The target is a BON domain-containing protein from Planctomycetia: MKSTSSHQLTTLSRKASMKADSRNEITRAAREVLSASSVRELRFLRVDGNTSHLELTGRVGSYYHKQLAQETIRQVARGMQMVNRVQVTA

The starting nanobody, numbered sequentially rather than by an antibody scheme, is: QVQLVESGGGLVQAGDSLRLSCAASGRTSDVVLMGWFRQAPGKERERVASILTITGSTDYADSVKGRFTISRDNAKRTLYLQMNTLKPEDTAVYYCAALDFSARWYWGQGTQVTVSS

In silico complex, binder last:
Amino acid sequence: MKSTSSHQLTTLSRKASMKADSRNEITRAAREVLSASSVRELRFLRVDGNTSHLELTGRVGSYYHKQLAQETIRQVARGMQMVNRVQVTA
Amino acid sequence: QVQLVESGGGLVQAGDSLRLSCAASGRTSDVVLMGWFRQAPGKERERVASILTITGSTDYADSVKGRFTISRDNAKRTLYLQMNTLKPEDTAVYYCAALDFSARWYWGQGTQVTVSS
């Protein structure tokens, strides 16, 4: 017996897929905004996304640049949690 | 809120070109990305092309690279998809989409593109 719940499950699966796509696109936007930055130290930082947050990694020469990287990403990712694991290596 | 209205779909023959338009209104300044998605019967919705509003960087599905071009006008409130060298496999409902800073998607109603051989 075919039921209408199979159509609802398909719809819910599509919504979950679109949610994953949005995280991927926000992650890509974060990578692009860093790579396009006029601040050299930001251009080589990495951004990775998972189900719960964006993770920022790499190395910079100051805590100022570590904070600047985080604020730069917020331009495109206001609604996402962010973990800043950038290392400061003077 | 962002509202999106597609137009320009229709029935064409293989090898033809077609240009889709998407008029955007509302809080468009909050939009990080705009794009075109398509859905053929019985298939999942797939990304066709997208453009980042901050950098202008574009991205295309492999199946349309070299044939389709996404663009925005100077006012950045109309999104276009130029579709050249259309194939029967391009037959689908095409949706304009926008992604805002909070990772929320907004969708148009869709426009049908049918490519006959």

Every structure and outcome here is a computational prediction, and none has been measured.

Q: What does S102H do, replacing a small serine in the binder's CDR3 with histidine?

A: The variant is expected to be a stronger binder, and it becomes the working design. The contacts do not explain why: serine only grazes the target's G79, and the larger histidine ring does the same.

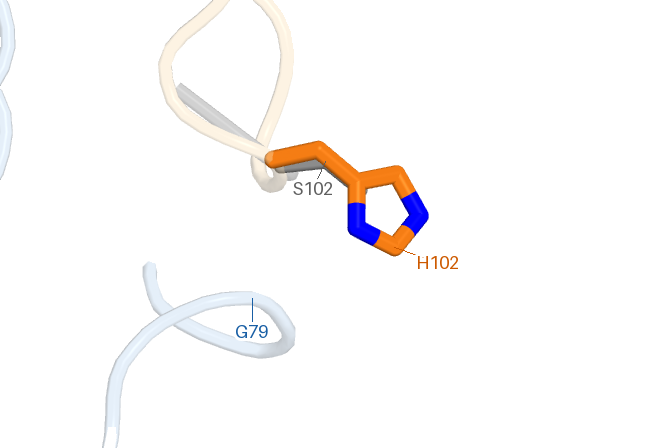
S102H is shown beside target G79, with the old side chain in gray, the new one in orange and the target in blue. These views use one predicted model apiece and draw its polar contacts as dashes; the text counts only contacts that most of the models share.

Q: What about I54F/F101W, which enlarges one hydrophobic side chain in CDR2 and another in CDR3?

A: We should expect a weaker binder, so neither substitution is kept. F54 rests against the target's Q75 and V76 just as isoleucine does. W101 retains the contact with target R78 and the backbone hydrogen bond to G79, but loses V76. The double ring may fit this spot poorly, though either substitution could be responsible.

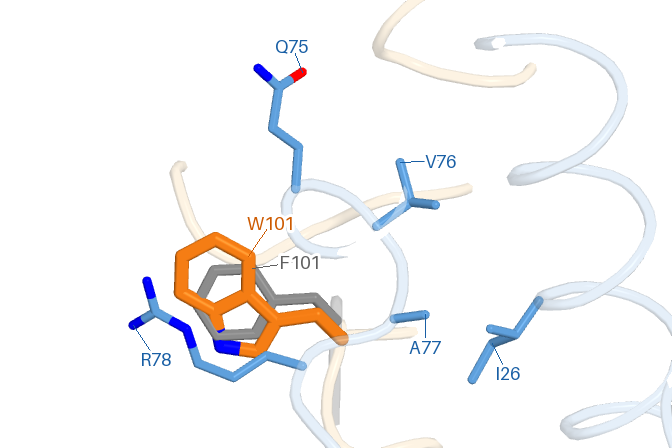
F101W is shown with target I26, Q75, V76, A77 and R78.

Q: Suppose the same two positions take nonaromatic side chains, as in I54M/F101L?

A: Predicted binding is about the same, and the working design stays as it is. M54 adds the target's V33 to its contacts with Q75 and V76. L101 covers target V76 and R78 as phenylalanine does, and its backbone now hydrogen bonds to R78 as well as G79. Added contacts need not amount to a net gain.

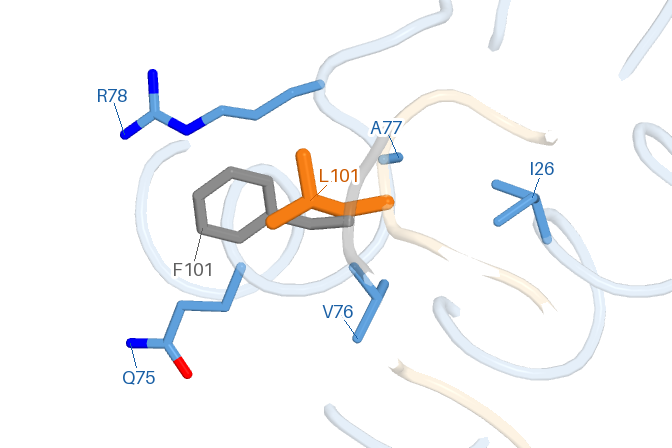
F101L is shown near target I26 and the stretch from Q75 to R78.

Q: How does F101L/W105Y fare, with both substitutions in CDR3?

A: This pair is expected to make a stronger binder, and both substitutions join H102 in the working design. L101 again gains the backbone hydrogen bond to target R78. W105 lies against the target's M18 and hydrogen bonds to S22, whereas Y105 lies along M18, D21 and S22 and hydrogen bonds to D21.

Tyrosine plausibly suits this partly polar helix surface, offering a ring to the methionine and a hydroxyl to the carboxylate. Neither substitution is tested alone, so the credit belongs to the pair.

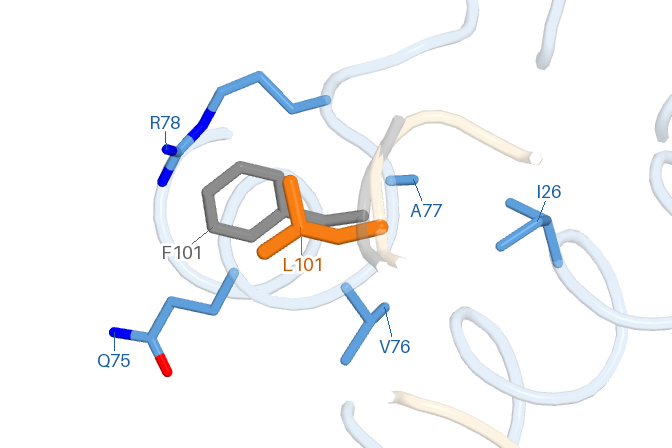
F101L is drawn among target I26, Q75, V76, A77 and R78.

Q: What does I54M do by itself, placing a flexible methionine in CDR2?

A: The variant is expected to bind about as well as the working design, which keeps I54. Here isoleucine touches the target's V76, while methionine also reaches V33 and Q75. The cost of ordering a more flexible chain may offset its longer reach.

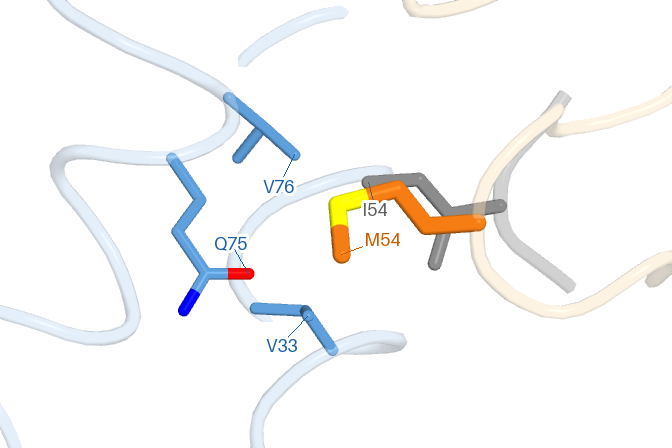
I54M appears with target V33, Q75 and V76.

Q: What happens with L33S, which trades a hydrophobic CDR1 side chain for a small polar one?

A: A much stronger binder is expected, and S33 is carried forward. Leucine presses against the target's E25 but has nothing to offer its carboxylate. Serine keeps the contact and adds a hydrogen bond.

Other binder residues gain contacts too: F37 meets target D21, S50 hydrogen bonds to target E25, and S57 to target R28. A reasonable reading is that removing the bulky leucine lets this face of the nanobody settle against the charged helix.

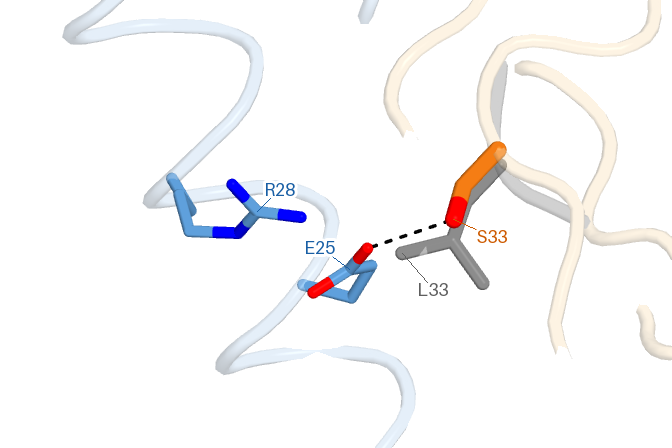
L33S is shown next to target E25 and R28.

Q: And D59L, which exchanges a negative charge in CDR2 for a hydrophobic group?

A: Expected binding is essentially unchanged, so D59 stays. Aspartate only brushes the target's R28, and leucine makes fuller contact with it. That extra packing seems to be worth little, or is perhaps balanced by the loss of a negative charge near the arginine.

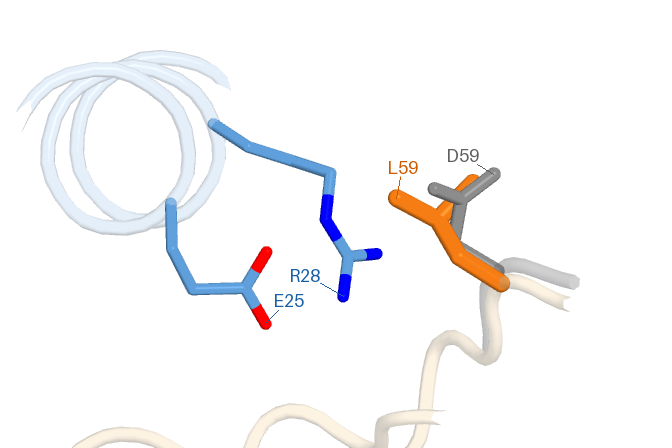
D59L is drawn with target E25 and R28.

Q: What does leucine do one position earlier, in T58L?

A: The variant is expected to be neither a stronger nor a weaker binder, and it is set aside. Both threonine and leucine scarcely reach the target's R28, which suggests a position at the rim of the interface. The binder's L52 picks up a contact with target E25, to no evident benefit.

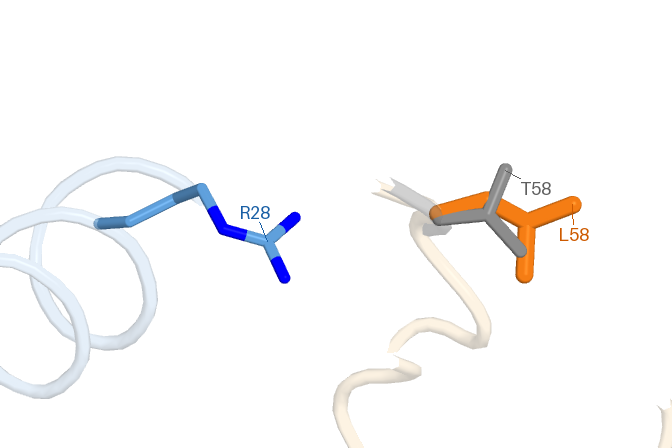
T58L appears beside target R28.

Q: How does the binder respond to L52N, a polar side chain of similar size in CDR2?

A: It is expected to be a much weaker binder, and L52 is retained. Leucine lies across the target's R28, A29 and E32, where it can meet the alanine methyl and the hydrocarbon stems of the charged residues. The variant yields no reliable model of the complex, so its contacts are unknown. An amide is probably a poor replacement for that nonpolar packing.

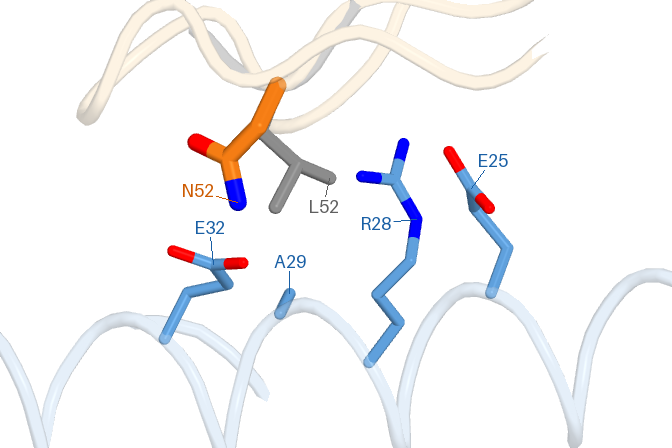
L52N is laid onto the earlier design's pose, with target E25, R28, A29 and E32.

Q: What if CDR2 gains an aromatic ring through S57F?

A: The prediction is a far weaker binder, so serine stays. S57 touches the target's E32 and hydrogen bonds to both R28 and E32. Phenylalanine still touches E32 but forms neither bond, and farther away the binder's Y105 loses target M18. The missing bonds or the added bulk could be to blame, and this variant alone cannot separate them.

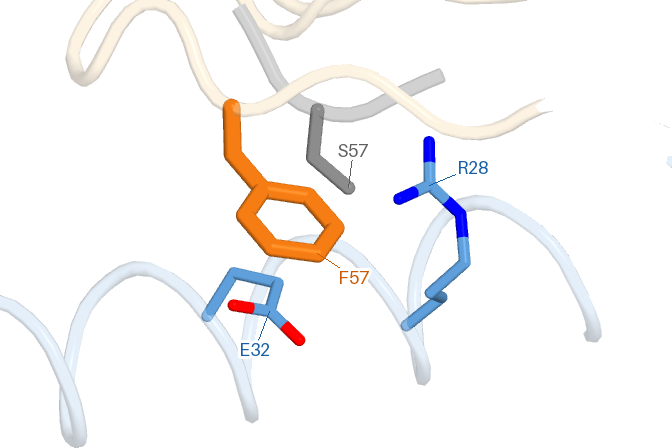
S57F is shown with target R28 and E32.

Q: What follows from L52V/L99V, which shortens a leucine in each of CDR2 and CDR3?

A: The variant is expected to bind much more weakly, and both leucines remain. The valines keep the same target partners: R28, A29 and E32 for position 52, and S22, E25 and I26 for position 99.

The polar network around them changes, however. The binder's S50 and S57 lose their hydrogen bonds to target R28, while its R47 loses the salt bridge to target D21 and approaches the like charge of R28. A new salt bridge from binder D59 to R28 apparently cannot compensate. The shorter side chains may change how the helix sits.

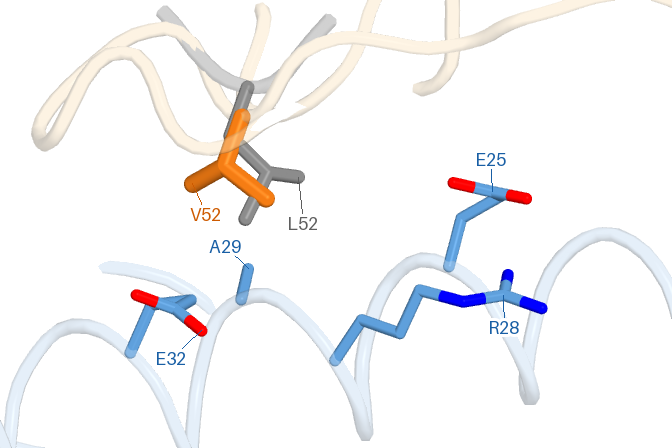
L52V is drawn among target E25, R28, A29 and E32.

Q: What does L99A do, cutting that CDR3 side chain back to a methyl group?

A: A much weaker binder is expected, and the substitution is dropped. L99 contacts the target's S22, E25 and I26, but with alanine the nanobody cannot be placed with confidence. As a single substitution, this points to L99 as an anchor, probably because it reaches the hydrophobic I26.

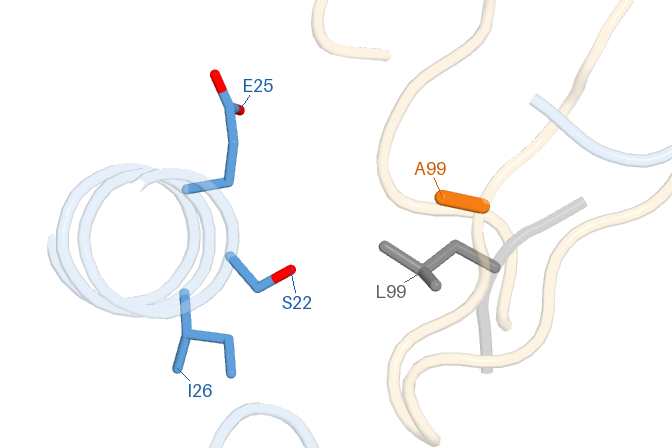
L99A appears with target S22, E25 and I26.

Q: How about T58Q, a longer polar side chain in CDR2?

A: No real change in binding is expected, and T58 stays. Glutamine, like threonine, only skims the target's R28. New contacts form from binder E44 to target R14 and from binder L52 to target E25, with no apparent effect. Position 58 thus tolerates both replacements tried, polar and nonpolar.

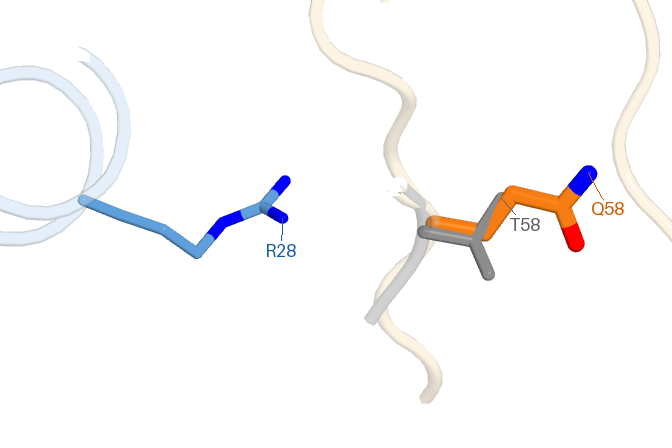
T58Q is shown beside target R28.

Q: What happens when S57A removes a hydroxyl from CDR2?

A: The variant is expected to be a comparable binder, and the working design keeps serine. Alanine still touches the target's E32 but gives up the hydrogen bonds to R28 and E32. Those bonds therefore look dispensable, which makes bulk the likelier problem in S57F.

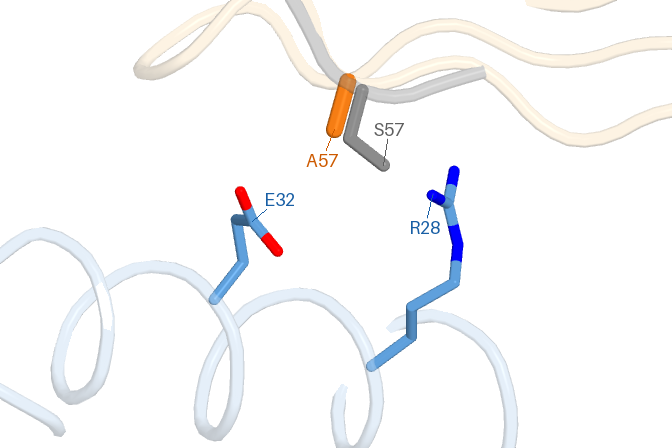
S57A is drawn with target R28 and E32.

Q: What comes of L99Y/Y105H, which enlarges one CDR3 side chain and shrinks another?

A: We should expect a much weaker binder, and neither substitution is adopted. In the working design, L99 meets the target's S22, E25 and I26, while Y105 covers M18, D21 and S22. The variant has no trustworthy bound arrangement to compare. Tyrosine may crowd position 99, or histidine may fall short of the hydrogen bond to target D21, but both ideas are conjecture.

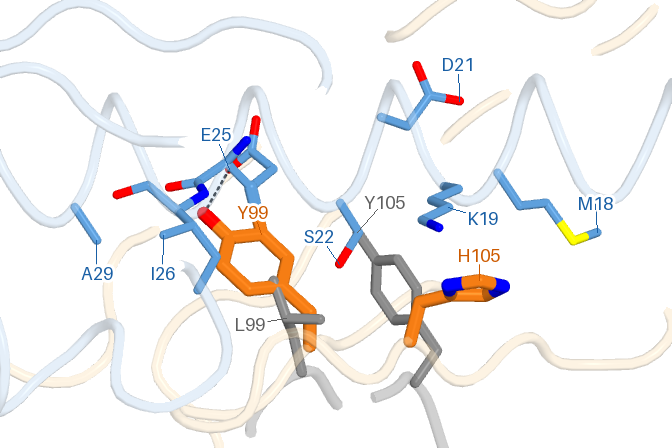
L99Y/Y105H is shown with target M18, K19, D21, S22, E25, I26 and A29.

Q: And T55P/L101S, with proline in CDR2 and serine in CDR3?

A: Binding is expected to be far weaker, so the working design stands. P55 touches the target's E32 as threonine does. S101 preserves the backbone hydrogen bonds to target R78 and G79 but loses leucine's packing against V76 and R78.

In the binder's framework, F37 leaves target M18 and D21, and R47 loses its salt bridge to D21. Binder D30 does gain a salt bridge to target R78, and L52 a contact with target E25. Backbone bonds alone may be insufficient at position 101, although the rigid proline could also contribute.

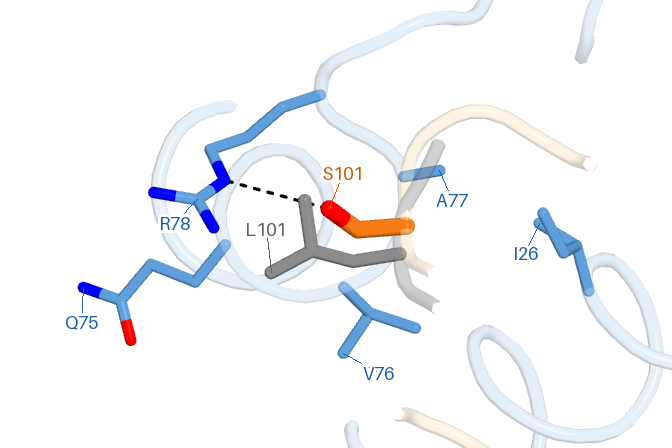
L101S appears near target I26 and the stretch from Q75 to R78.

Q: What does L52Y do, bringing both a ring and a hydroxyl to CDR2?

A: It is expected to give a much weaker binder and is not kept. Tyrosine retains leucine's contacts with the target's R28, A29 and E32 and adds a hydrogen bond to E25, while binder T55 reaches target A36. Yet the binder's R47 loses its salt bridges to target D21 and E25 and ends up against R28, and binder F37 loses target M18. The ring seems to gain a local bond at the expense of the wider fit.

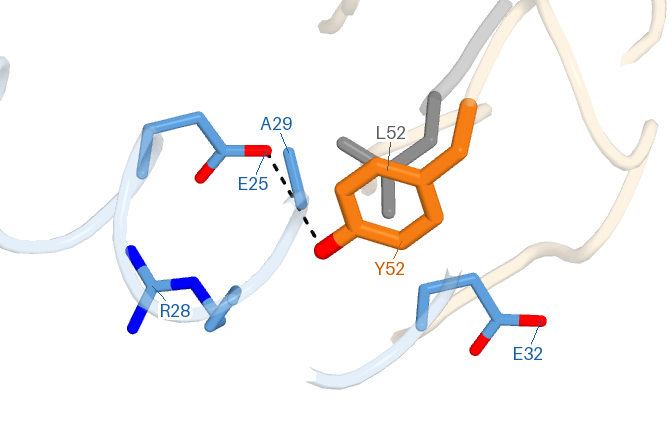
L52Y is shown with target E25, R28, A29 and E32.

Q: How does L52F/L101D fare, pairing a ring in CDR2 with a negative charge in CDR3?

A: A far weaker binder is predicted, and both leucines stay. F52 adds the target's E25 to leucine's contacts. D101 keeps its backbone hydrogen bonds and forms a salt bridge with target R78, but loses V76.

As with L52Y, the binder's R47 gives up both salt bridges and nears target R28. Binder S57 also loses its bond to R28. The resemblance suggests trouble from a ring at position 52, though the aspartate's share is unknown.

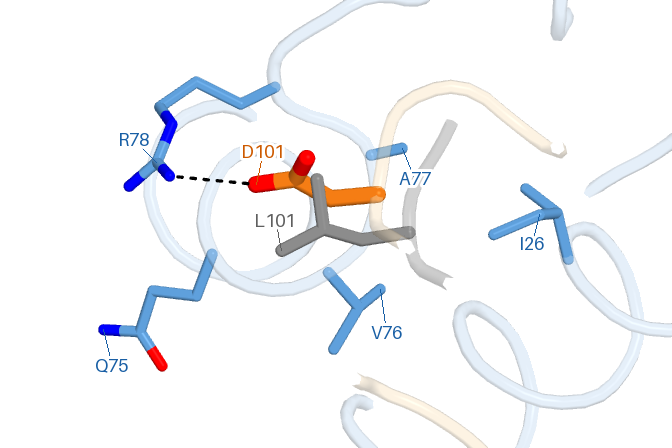
L101D is drawn among target I26, Q75, V76, A77 and R78.

Q: What about S57Q/L99I, which lengthens a polar side chain in CDR2 and moves a branch point in CDR3?

A: The variant is expected to be a much weaker binder, and it is discarded. Q57 touches the target's E32 without serine's hydrogen bonds, and I99 keeps leucine's target partners S22, E25 and I26. Binder A103 gains target S22, but F37 and R47 lose their hold on target D21, and S50 loses its hydrogen bond to target E25. Extra size at 57, altered shape at 99, or both may disturb the fit.

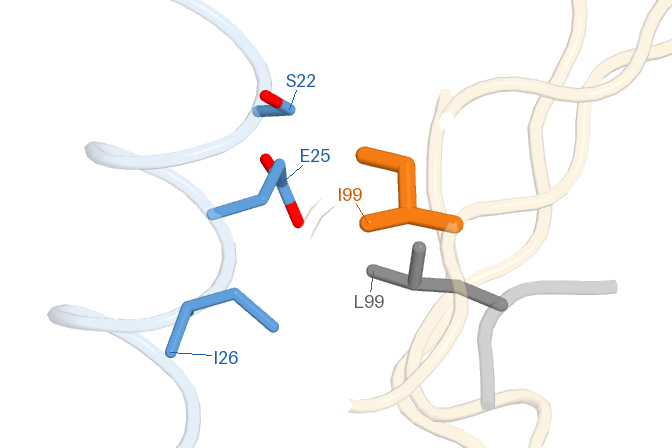
L99I is shown beside target S22, E25 and I26.

The best design overall carries S102H/F101L/W105Y/L33S and is expected to be a much stronger binder than the starting nanobody, with a confidently modelled interface.

Its sequence is: QVQLVESGGGLVQAGDSLRLSCAASGRTSDVVSMGWFRQAPGKERERVASILTITGSTDYADSVKGRFTISRDNAKRTLYLQMNTLKPEDTAVYYCAALDLHARYYWGQGTQVTVSS

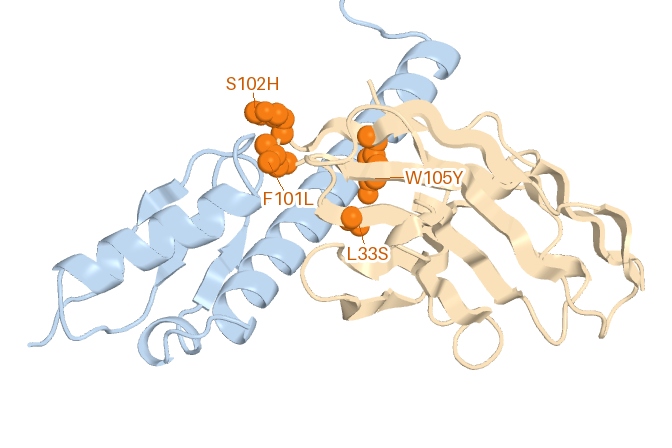
The whole final complex is shown with the target in pale blue, the binder in pale orange and the side chains that differ from the start as orange spheres.

So what does this target want from a binder? Along its helix from M18 to E32, the predictions favor polar partners for the charged groups and closely fitting leucines between them. Serine at binder position 33, hydrogen bonded to target E25, brings the largest predicted gain. Around it, binder S50 bonds to target E25 and R28, and R47 forms salt bridges with target D21 and E25. The binder's aromatic F37, Y105 and W107 gather around target M18.

Leucine is favored at binder positions 52 and 99, where every variant with a replacement is predicted to be much weaker, although several carry a second substitution. At the target's V76 to G79, the predictions favor a moderately sized hydrophobic residue such as L101, which combines packing with backbone hydrogen bonds. Histidine is favored at 102 and touches target R78 in the final model. Binder position 57 appears to need a small side chain, serine or alanine, while the single substitutions at 54, 58 and 59 make little difference.

The predictions argue against bulk at binder positions 33 and 57, rings or an amide at 52, trimming 99, and probably the loss of hydrophobic packing at 101. They also disfavor a new local contact that comes with the binder's R47 leaving its acidic partners for the neighborhood of the target's R28.